# Recognition of CtsR by a helical minibinder

The target is the bacterial transcriptional regulator CtsR: MQNRNISDIIEQYLKSILKESPSIEIKRSEIAQQFDCVPSQINYVIKTRFTVQNGYLVESKRGGGGYIRIEKVDLVDDAEYLNELIEYTGESITETDAFKVVQALYENHFLNRREANLILSTFNRNVLAFSDHEIEDIVRARILKSVINRLKCAD

The starting minibinder has 66 residues: EIRFSPEAIERLARFLLRRGRESGMTADEFDDMLSEIGQAPDYSDDFIDALAEALTEYRMWEFLRQ

Folding the sequences together gives this model.
Amino acid sequence: MQNRNISDIIEQYLKSILKESPSIEIKRSEIAQQFDCVPSQINYVIKTRFTVQNGYLVESKRGGGGYIRIEKVDLVDDAEYLNELIEYTGESITETDAFKVVQALYENHFLNRREANLILSTFNRNVLAFSDHEIEDIVRARILKSVINRLKCAD
Amino acid sequence: EIRFSPEAIERLARFLLRRGRESGMTADEFDDMLSEIGQAPDYSDDFIDALAEALTEYRMWEFLRQ
């Protein structure tokens, strides 16, 4: 591996700790100091690399005290994993968040690439084309949940 | 921390996405660029959210082209 950025380095460090303990609590400022970067860089790493779709639960302490709790969720049970994605999708989901869900389904072998592309094509902004983005997001969520529920029933 | 208006953030995100696509960056290279932008100064959550969103949008664009 010859290309790595500071975000990749921080990600690998946090994931290595999570392999030893399935739950950790960190202070952004302490991690930032350790890696000689600013606290907002830690936010970038958390937002881009530690998502529910990838098996991580992230919680910020109430009051914004700079603490972040990260928990590795063991995704051994397919049905539980799919239920987590349904809950994440909720009643409304943006195009980019829906992509994260579809990509996770693809990476975890619930969908092949053709299936993923077909699903993405059904709810992209140009196809739904609602002037009201709130309605667009609600319809997208319903479509995505229908797909995930079918995957649960298909075996 | 540094704050920008919502309009300025959106304008920057669109610019970065266009630049990445026109330059032929892979999604990993685009991530590298965003990570470098985010190293300093200490940006507001709104700005960092926009960078993370731009990365997801770029990954989606790359995925659909395959």

The site has two parts. One combines target Asn5 to Asp8 with the stretch from Val38 to Arg49, and meets the binder's helix 2, the following loop and the start of helix 3. The other, around target Thr96, Phe99, Arg113 and Leu120, receives the rest of helix 3.

The complexes are computer models, and every binding outcome is predicted from them rather than measured. All mutations are in the binder, and each mutant is made from and compared with the incumbent, the best design so far.

## Helix 2 and the adjoining loop

The p.Leu34Tyr mutant is predicted to bind more weakly. The original leucine, in helix 2, rests against target Tyr44, whereas tyrosine only grazes it. Binder Gly38 gains a backbone hydrogen bond to target Gln41, but binder Ser35 and Gln39 lose bonds to that residue, and Ser35 also loses one to target Ser7. The larger ring probably disturbs the seating of the helix.

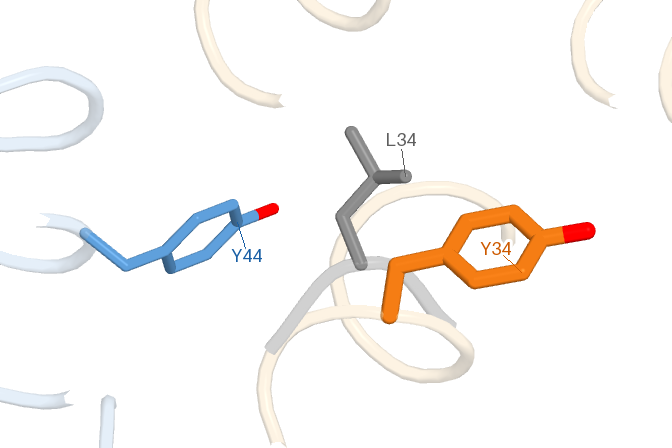
The p.Leu34Tyr mutation beside target Tyr44, with the old side chain gray, the new one orange and target residues blue. Dashes in these pictures mark polar contacts in a single prediction; a bond that most other predictions lack is treated as absent in the text.

With p.Leu34Asp, predicted affinity decreases sharply. The mutant has no reliable modeled pose, so its contacts cannot be read. A short, charged side chain is presumably a poor substitute for leucine against the ring of target Tyr44.

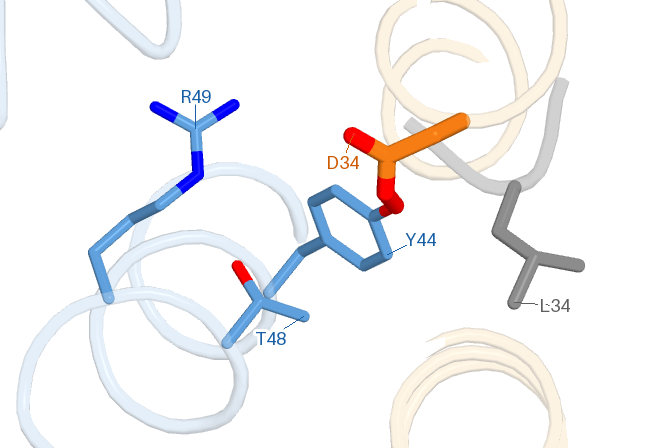
The p.Leu34Asp mutation with target Tyr44, Thr48 and Arg49.

In the loop, p.Pro41Ala is predicted to improve binding. Proline only brushes target Val38 and Ser40, while alanine makes a backbone hydrogen bond to Ser40. Removing the proline ring frees an amide NH and relaxes the backbone, either of which could allow this bond. The mutant becomes the incumbent.

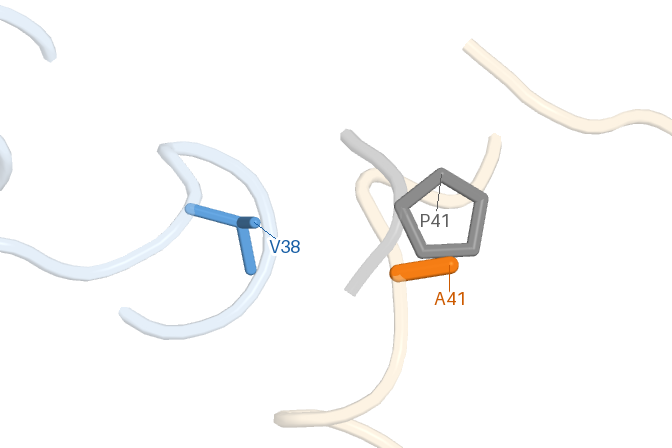
The p.Pro41Ala mutation near target Val38.

## Along helices 2 and 3

The double mutant p.Ser35Thr + p.Met60Leu is about level by the score, and the incumbent stays. In helix 2, threonine keeps serine's contact with target Asn5 and its hydrogen bond to Ser7, but gives up the bonds to Gln41. In helix 3, leucine extends methionine's contact with target Phe99 to Glu95 and Leu120. Binder Asp31 also gains a bond to target Asn5. Gains and losses may cancel, but the two mutations cannot be judged separately.

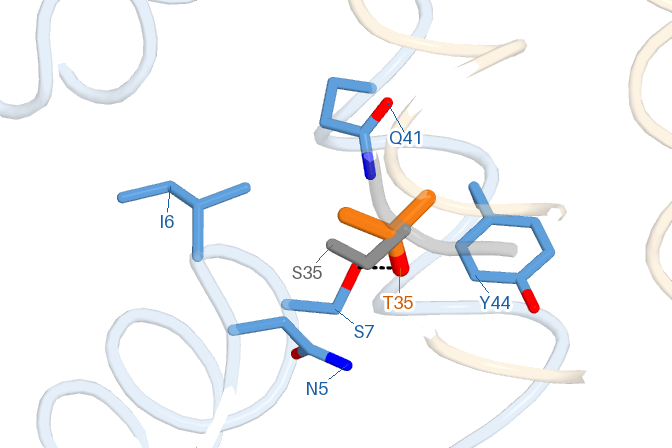
The p.Ser35Thr mutation with target Asn5, Ser7, Gln41 and Tyr44.

Predicted affinity decreases steeply with p.Thr56Ile. Both side chains lie against target Thr96 and Lys100 from helix 3, so the local contacts do not explain the result. Farther away, binder Asp45 gains a salt bridge to target Arg28, while binder Asp42 loses its contact with target Pro39 and a hydrogen bond to Ser40. The binder may have shifted as a whole.

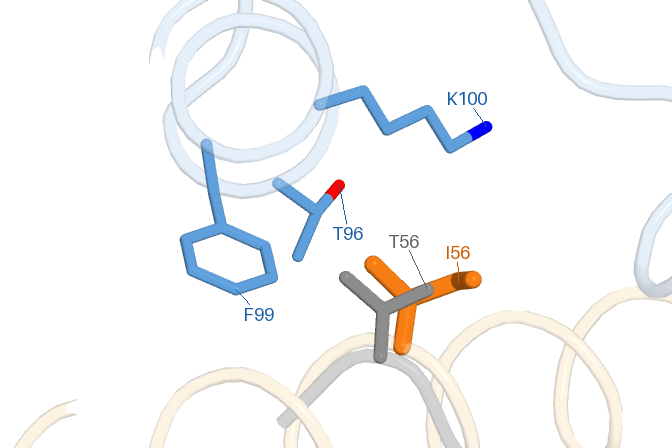
The p.Thr56Ile mutation with target Thr96, Phe99 and Lys100.

One turn earlier, p.Ala52Lys is predicted to impair binding severely. Alanine fits against target Lys47. Lysine reaches Thr48 as well, but brings its positive charge near target Lys100, and binder Asp49 stops packing against target Lys47. Repulsion and crowding between the target's two lysines probably outweigh the added contact.

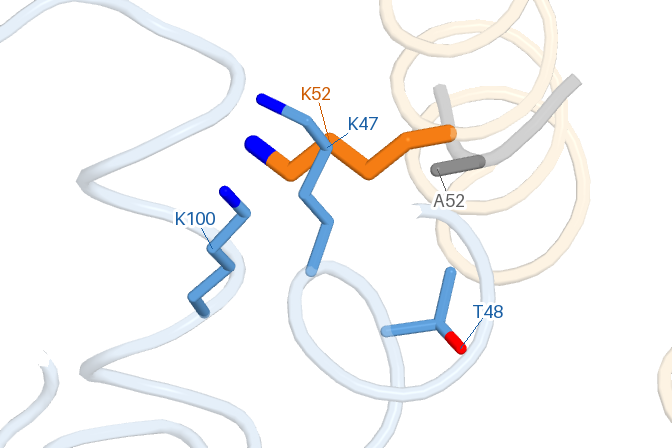
The p.Ala52Lys mutation with target Lys47, Thr48 and Lys100.

The p.Met33Leu + p.Ile48Glu mutant is predicted to bind far worse, and its placement on the target is uncertain. Binder Met33, in helix 2, has no persistent target contact, whereas Ile48, in helix 3, nestles among target Ser40, Asn43, Tyr44 and Lys47. Burying a carboxylate there is the likelier cause, although the change at 33 could also affect the binder's fold.

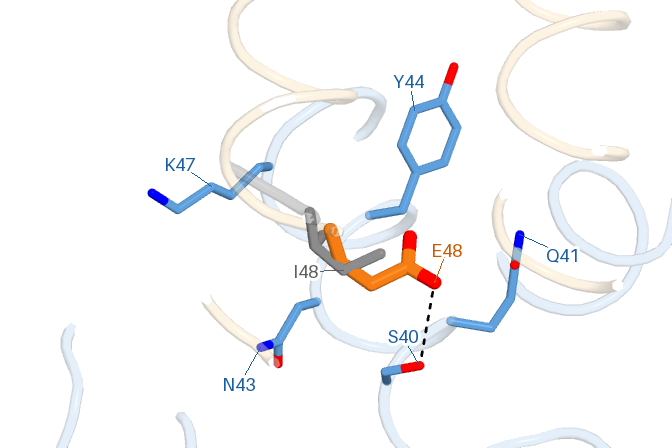
The p.Ile48Glu mutation with target Ser40, Asn43, Tyr44 and Lys47.

## The C-terminal half of helix 3

By the score, p.Phe63Glu is greatly inferior. Phenylalanine sits among target Phe99, Tyr106, Arg113 and Ala116, with a backbone hydrogen bond to Arg113. Glutamate holds no lasting contact, even though it might have paired with that arginine. Binder Glu53 and Thr56 also lose interactions with target Thr96, suggesting that the ring holds down a long stretch of helix.

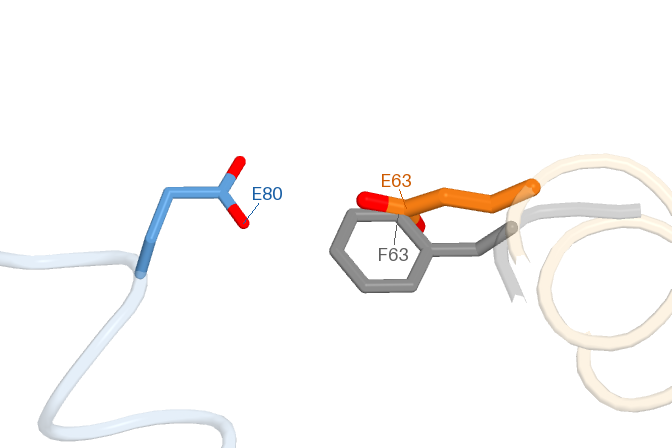
The p.Phe63Glu mutation, with the old binder laid onto the new pose and target Glu80 drawn.

For p.Phe63Arg, predicted affinity decreases. Arginine likewise keeps none of the ring's contacts, binder Glu53 and Thr56 come away from target Thr96, and binder Arg59 moves near the like charge of target Arg49. Since neither charge serves, the pocket appears to depend on nonpolar packing.

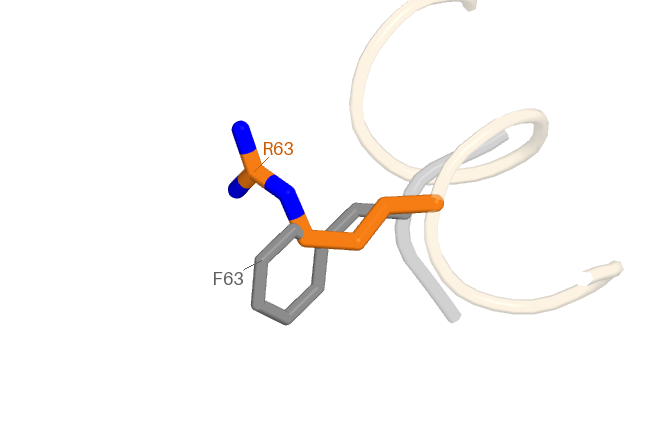
The p.Phe63Arg mutation, with the old binder laid onto the new pose and no target residue close enough to draw.

The p.Leu55Tyr mutant is predicted to bind less tightly. Tyrosine meets target Thr48 just as leucine does, so its bulk adds no new partner, and binder Ser35 loses its backbone bond to target Gln41. The ring may be harder to accommodate, but the contacts offer little explanation.

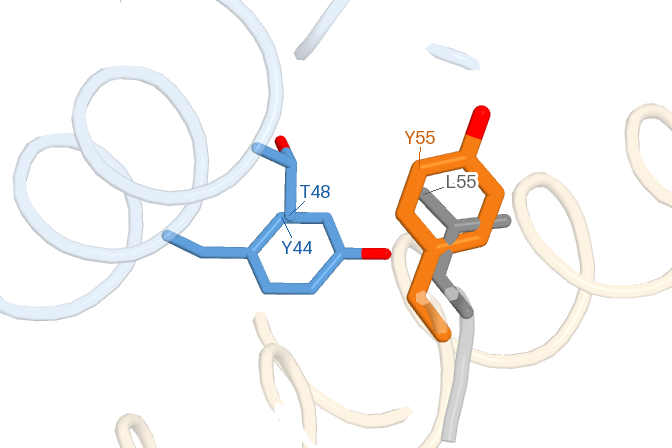
The p.Leu55Tyr mutation with target Tyr44 and Thr48.

## The target's N-terminal residues

With p.Ser35Asn, predicted affinity increases. Like serine, asparagine lies against target Asn5 and hydrogen-bonds to Ser7 and Gln41. It trades a backbone bond to Gln41 for one to the backbone of Ser7. Binder Asp31 gains a bond to target Asn5, and binder Asp32 no longer sits close to the negative target Asp8. An amide both donates and accepts hydrogen bonds, and at this length it seems well placed to bridge the two target segments. Asn35 joins Ala41 in the incumbent.

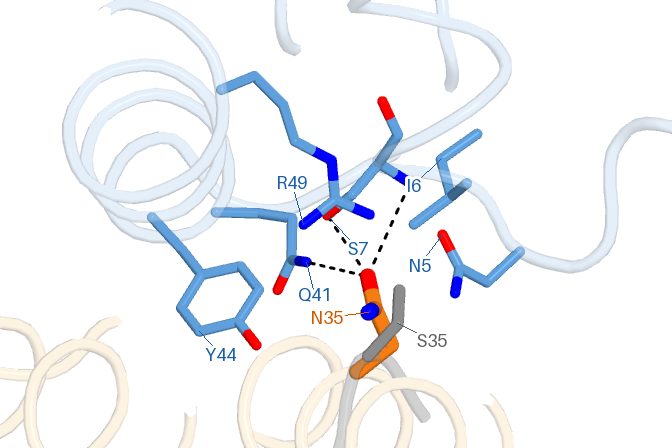
The p.Ser35Asn mutation with target Asn5, Ser7 and Gln41.

## Both ends of helix 3

The combination p.Ile48Phe + p.Phe63Tyr is inferior by the score. At 48, phenylalanine keeps target Ser40 but exchanges Asn43, Tyr44 and Lys47 for Val38 and Gln41. At 63, tyrosine retains target Phe99, Arg113 and Leu120 but loses Tyr106, Ala116 and Asn117. Binder Ala41 also loses its bond to target Ser40. Both positions change their packing, so neither mutation can take the blame alone.

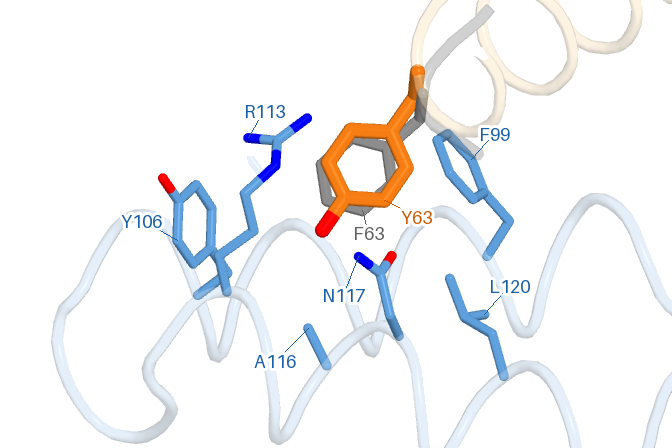
The p.Phe63Tyr mutation with target Phe99, Tyr106, Arg113 and Leu120.

Introducing p.Asp49Pro is predicted to impair binding drastically, and no dependable pose emerges. The original aspartate lies against target Lys47 and forms a salt bridge with it. Proline removes the charge and cannot donate a helical backbone hydrogen bond, so it may damage both the interface and helix 3.

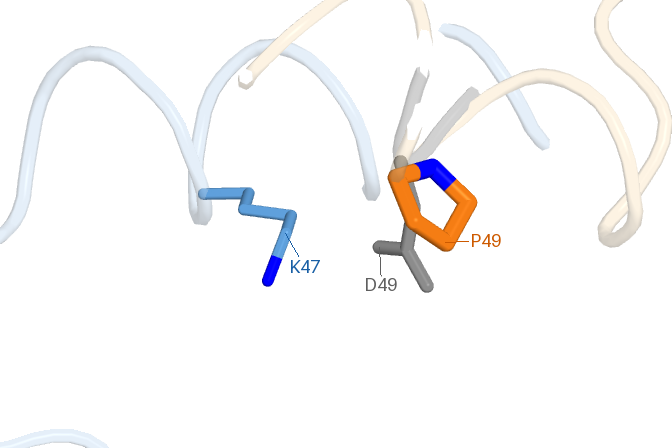
The p.Asp49Pro mutation beside target Lys47.

## Helix 2 opposite target Gln41 and Tyr44

The p.Gly38Leu + p.Ala41Gly mutant is predicted to bind more tightly. At the end of helix 2, Gly38 hardly reaches the target, whereas leucine packs against target Gln41 and Tyr44. In the loop, glycine preserves alanine's backbone bond to target Ser40. Binder Asp42 picks up contact with target Val38, while binder Gln39 loses a backbone bond to target Gln41. Filling the space beside Tyr44 is a plausible source of the gain, though added loop flexibility may contribute. Both mutations pass into the incumbent.

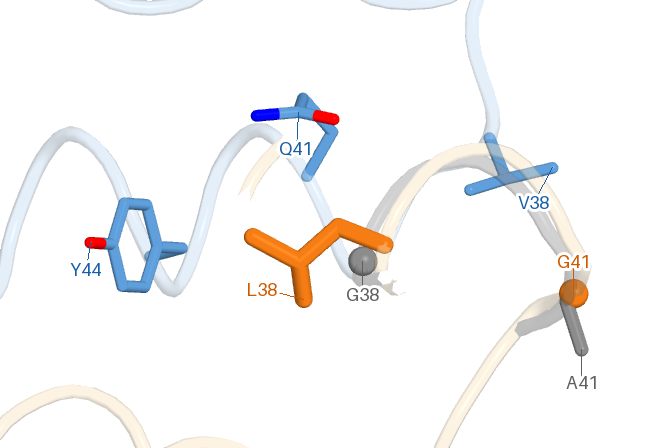
The p.Gly38Leu and p.Ala41Gly mutations with target Val38, Gln41 and Tyr44.

Next, p.Asn35Gln is predicted to bind worse. Glutamine still touches target Asn5 and bonds to Ser7 and Gln41, but misses the backbone of Ser7, and binder Asp31 loses its bond to target Asn5. The amide chemistry is unchanged, so the extra methylene probably spoils the geometry.

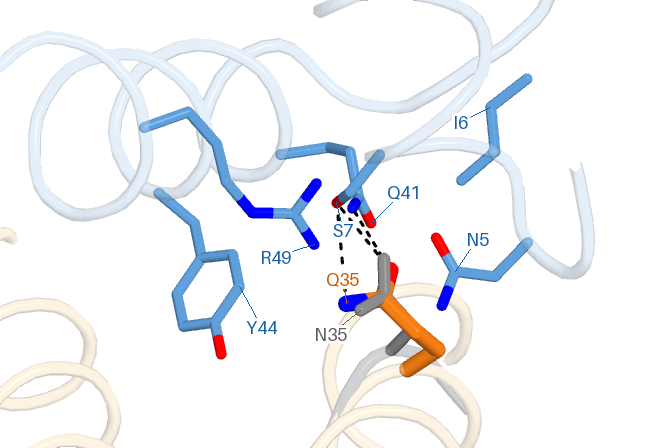
The p.Asn35Gln mutation with target Asn5, Ser7 and Gln41.

The mutation p.Asp31Asn brings a large decrease in predicted affinity. Aspartate forms a salt bridge with target Arg49 and hydrogen bonds to Asn5 and Tyr44, and asparagine keeps only the bond to Tyr44. Binder Asn35, Leu38 and Gly41 each lose an interaction too. The salt bridge appears to position this whole region, and to be worth more than relief from the nearby negative charge of target Asp8.

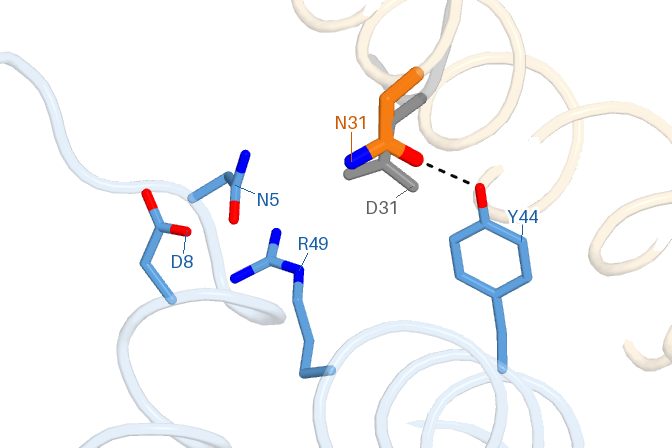
The p.Asp31Asn mutation with target Asn5, Asp8, Tyr44 and Arg49.

## Helix 3 opposite target Phe99 and Thr48

Predicted affinity is essentially unchanged by p.Phe63Trp, so the incumbent keeps phenylalanine. Tryptophan preserves the packing against target Phe99, Tyr106, Arg113 and Leu120, along with the backbone bond to Arg113. It loses contact with Ala116 and adds a hydrogen bond to Asn117. The pocket seems to accept a larger aromatic group without rewarding it.

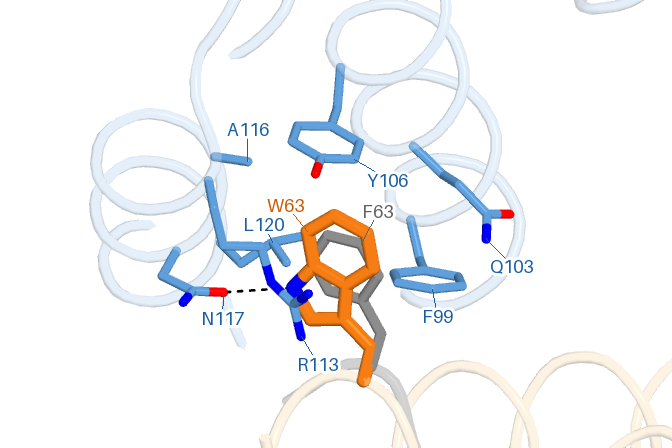
The p.Phe63Trp mutation with target Phe99, Tyr106, Arg113, Asn117 and Leu120.

The p.Leu55Phe + p.Arg59Asn mutant is predicted to bind more weakly. Phenylalanine takes over leucine's contact with target Thr48, while asparagine removes a positive charge near target Arg49 and touches Phe99. These changes look harmless or helpful, and do not account for the outcome. The earlier tyrosine result casts suspicion on a ring at 55, but the loss of binder Arg59 may matter as well.

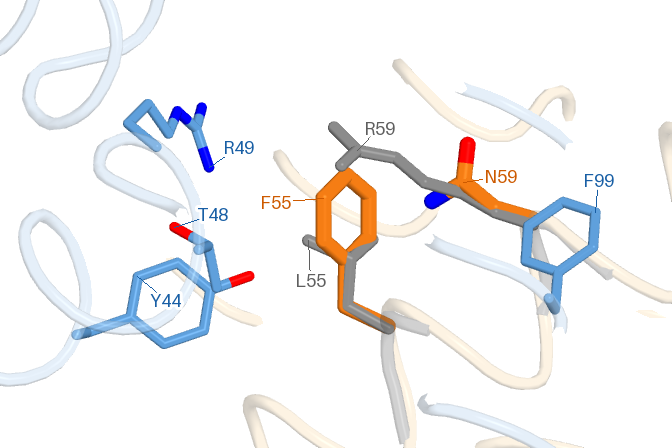
The p.Leu55Phe and p.Arg59Asn mutations with target Thr48, Arg49 and Phe99.

## The resulting complex

The best design overall differs from the start by p.Ser35Asn + p.Gly38Leu + p.Pro41Gly. It is predicted to bind far better than the starting design, and its interface is modeled with confidence.

Its sequence is: EIRFSPEAIERLARFLLRRGRESGMTADEFDDMLNEILQAGDYSDDFIDALAEALTEYRMWEFLRQ

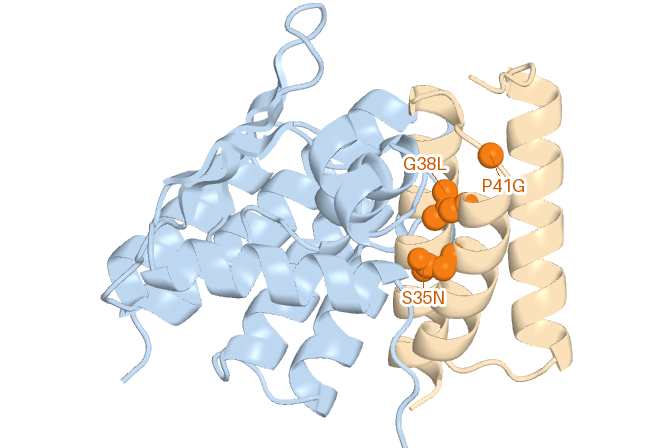
The whole final complex, with the target pale blue, the binder pale orange and side chains that differ from the start as orange spheres.

## What CtsR asks of a binder

In helix 2, the predictions favor a negative charge at binder position 31 to pair with target Arg49, leucine at 34 against target Tyr44, and asparagine at 35 to link target Ser7 and Gln41. They also favor leucine at 38, tested only alongside glycine at 41, and a small loop residue at 41 whose backbone can bond to target Ser40.

In helix 3, they favor keeping Asp49 against target Lys47, a small Ala52, Leu55 against target Thr48, and Thr56 against target Thr96 and Lys100. Ile48 also seems worth keeping, although its replacements appear only in double mutants. Position 63 calls for phenylalanine or tryptophan in the pocket lined by target Phe99, Tyr106, Arg113 and Leu120.

The predictions disfavor charged residues at 34 and 63, lysine at 52, proline at 41 or 49, and the loss of charge at 31. Extra bulk is unrewarded where a side chain already fits, as with tyrosine at 34 or 55, glutamine at 35 and isoleucine at 56.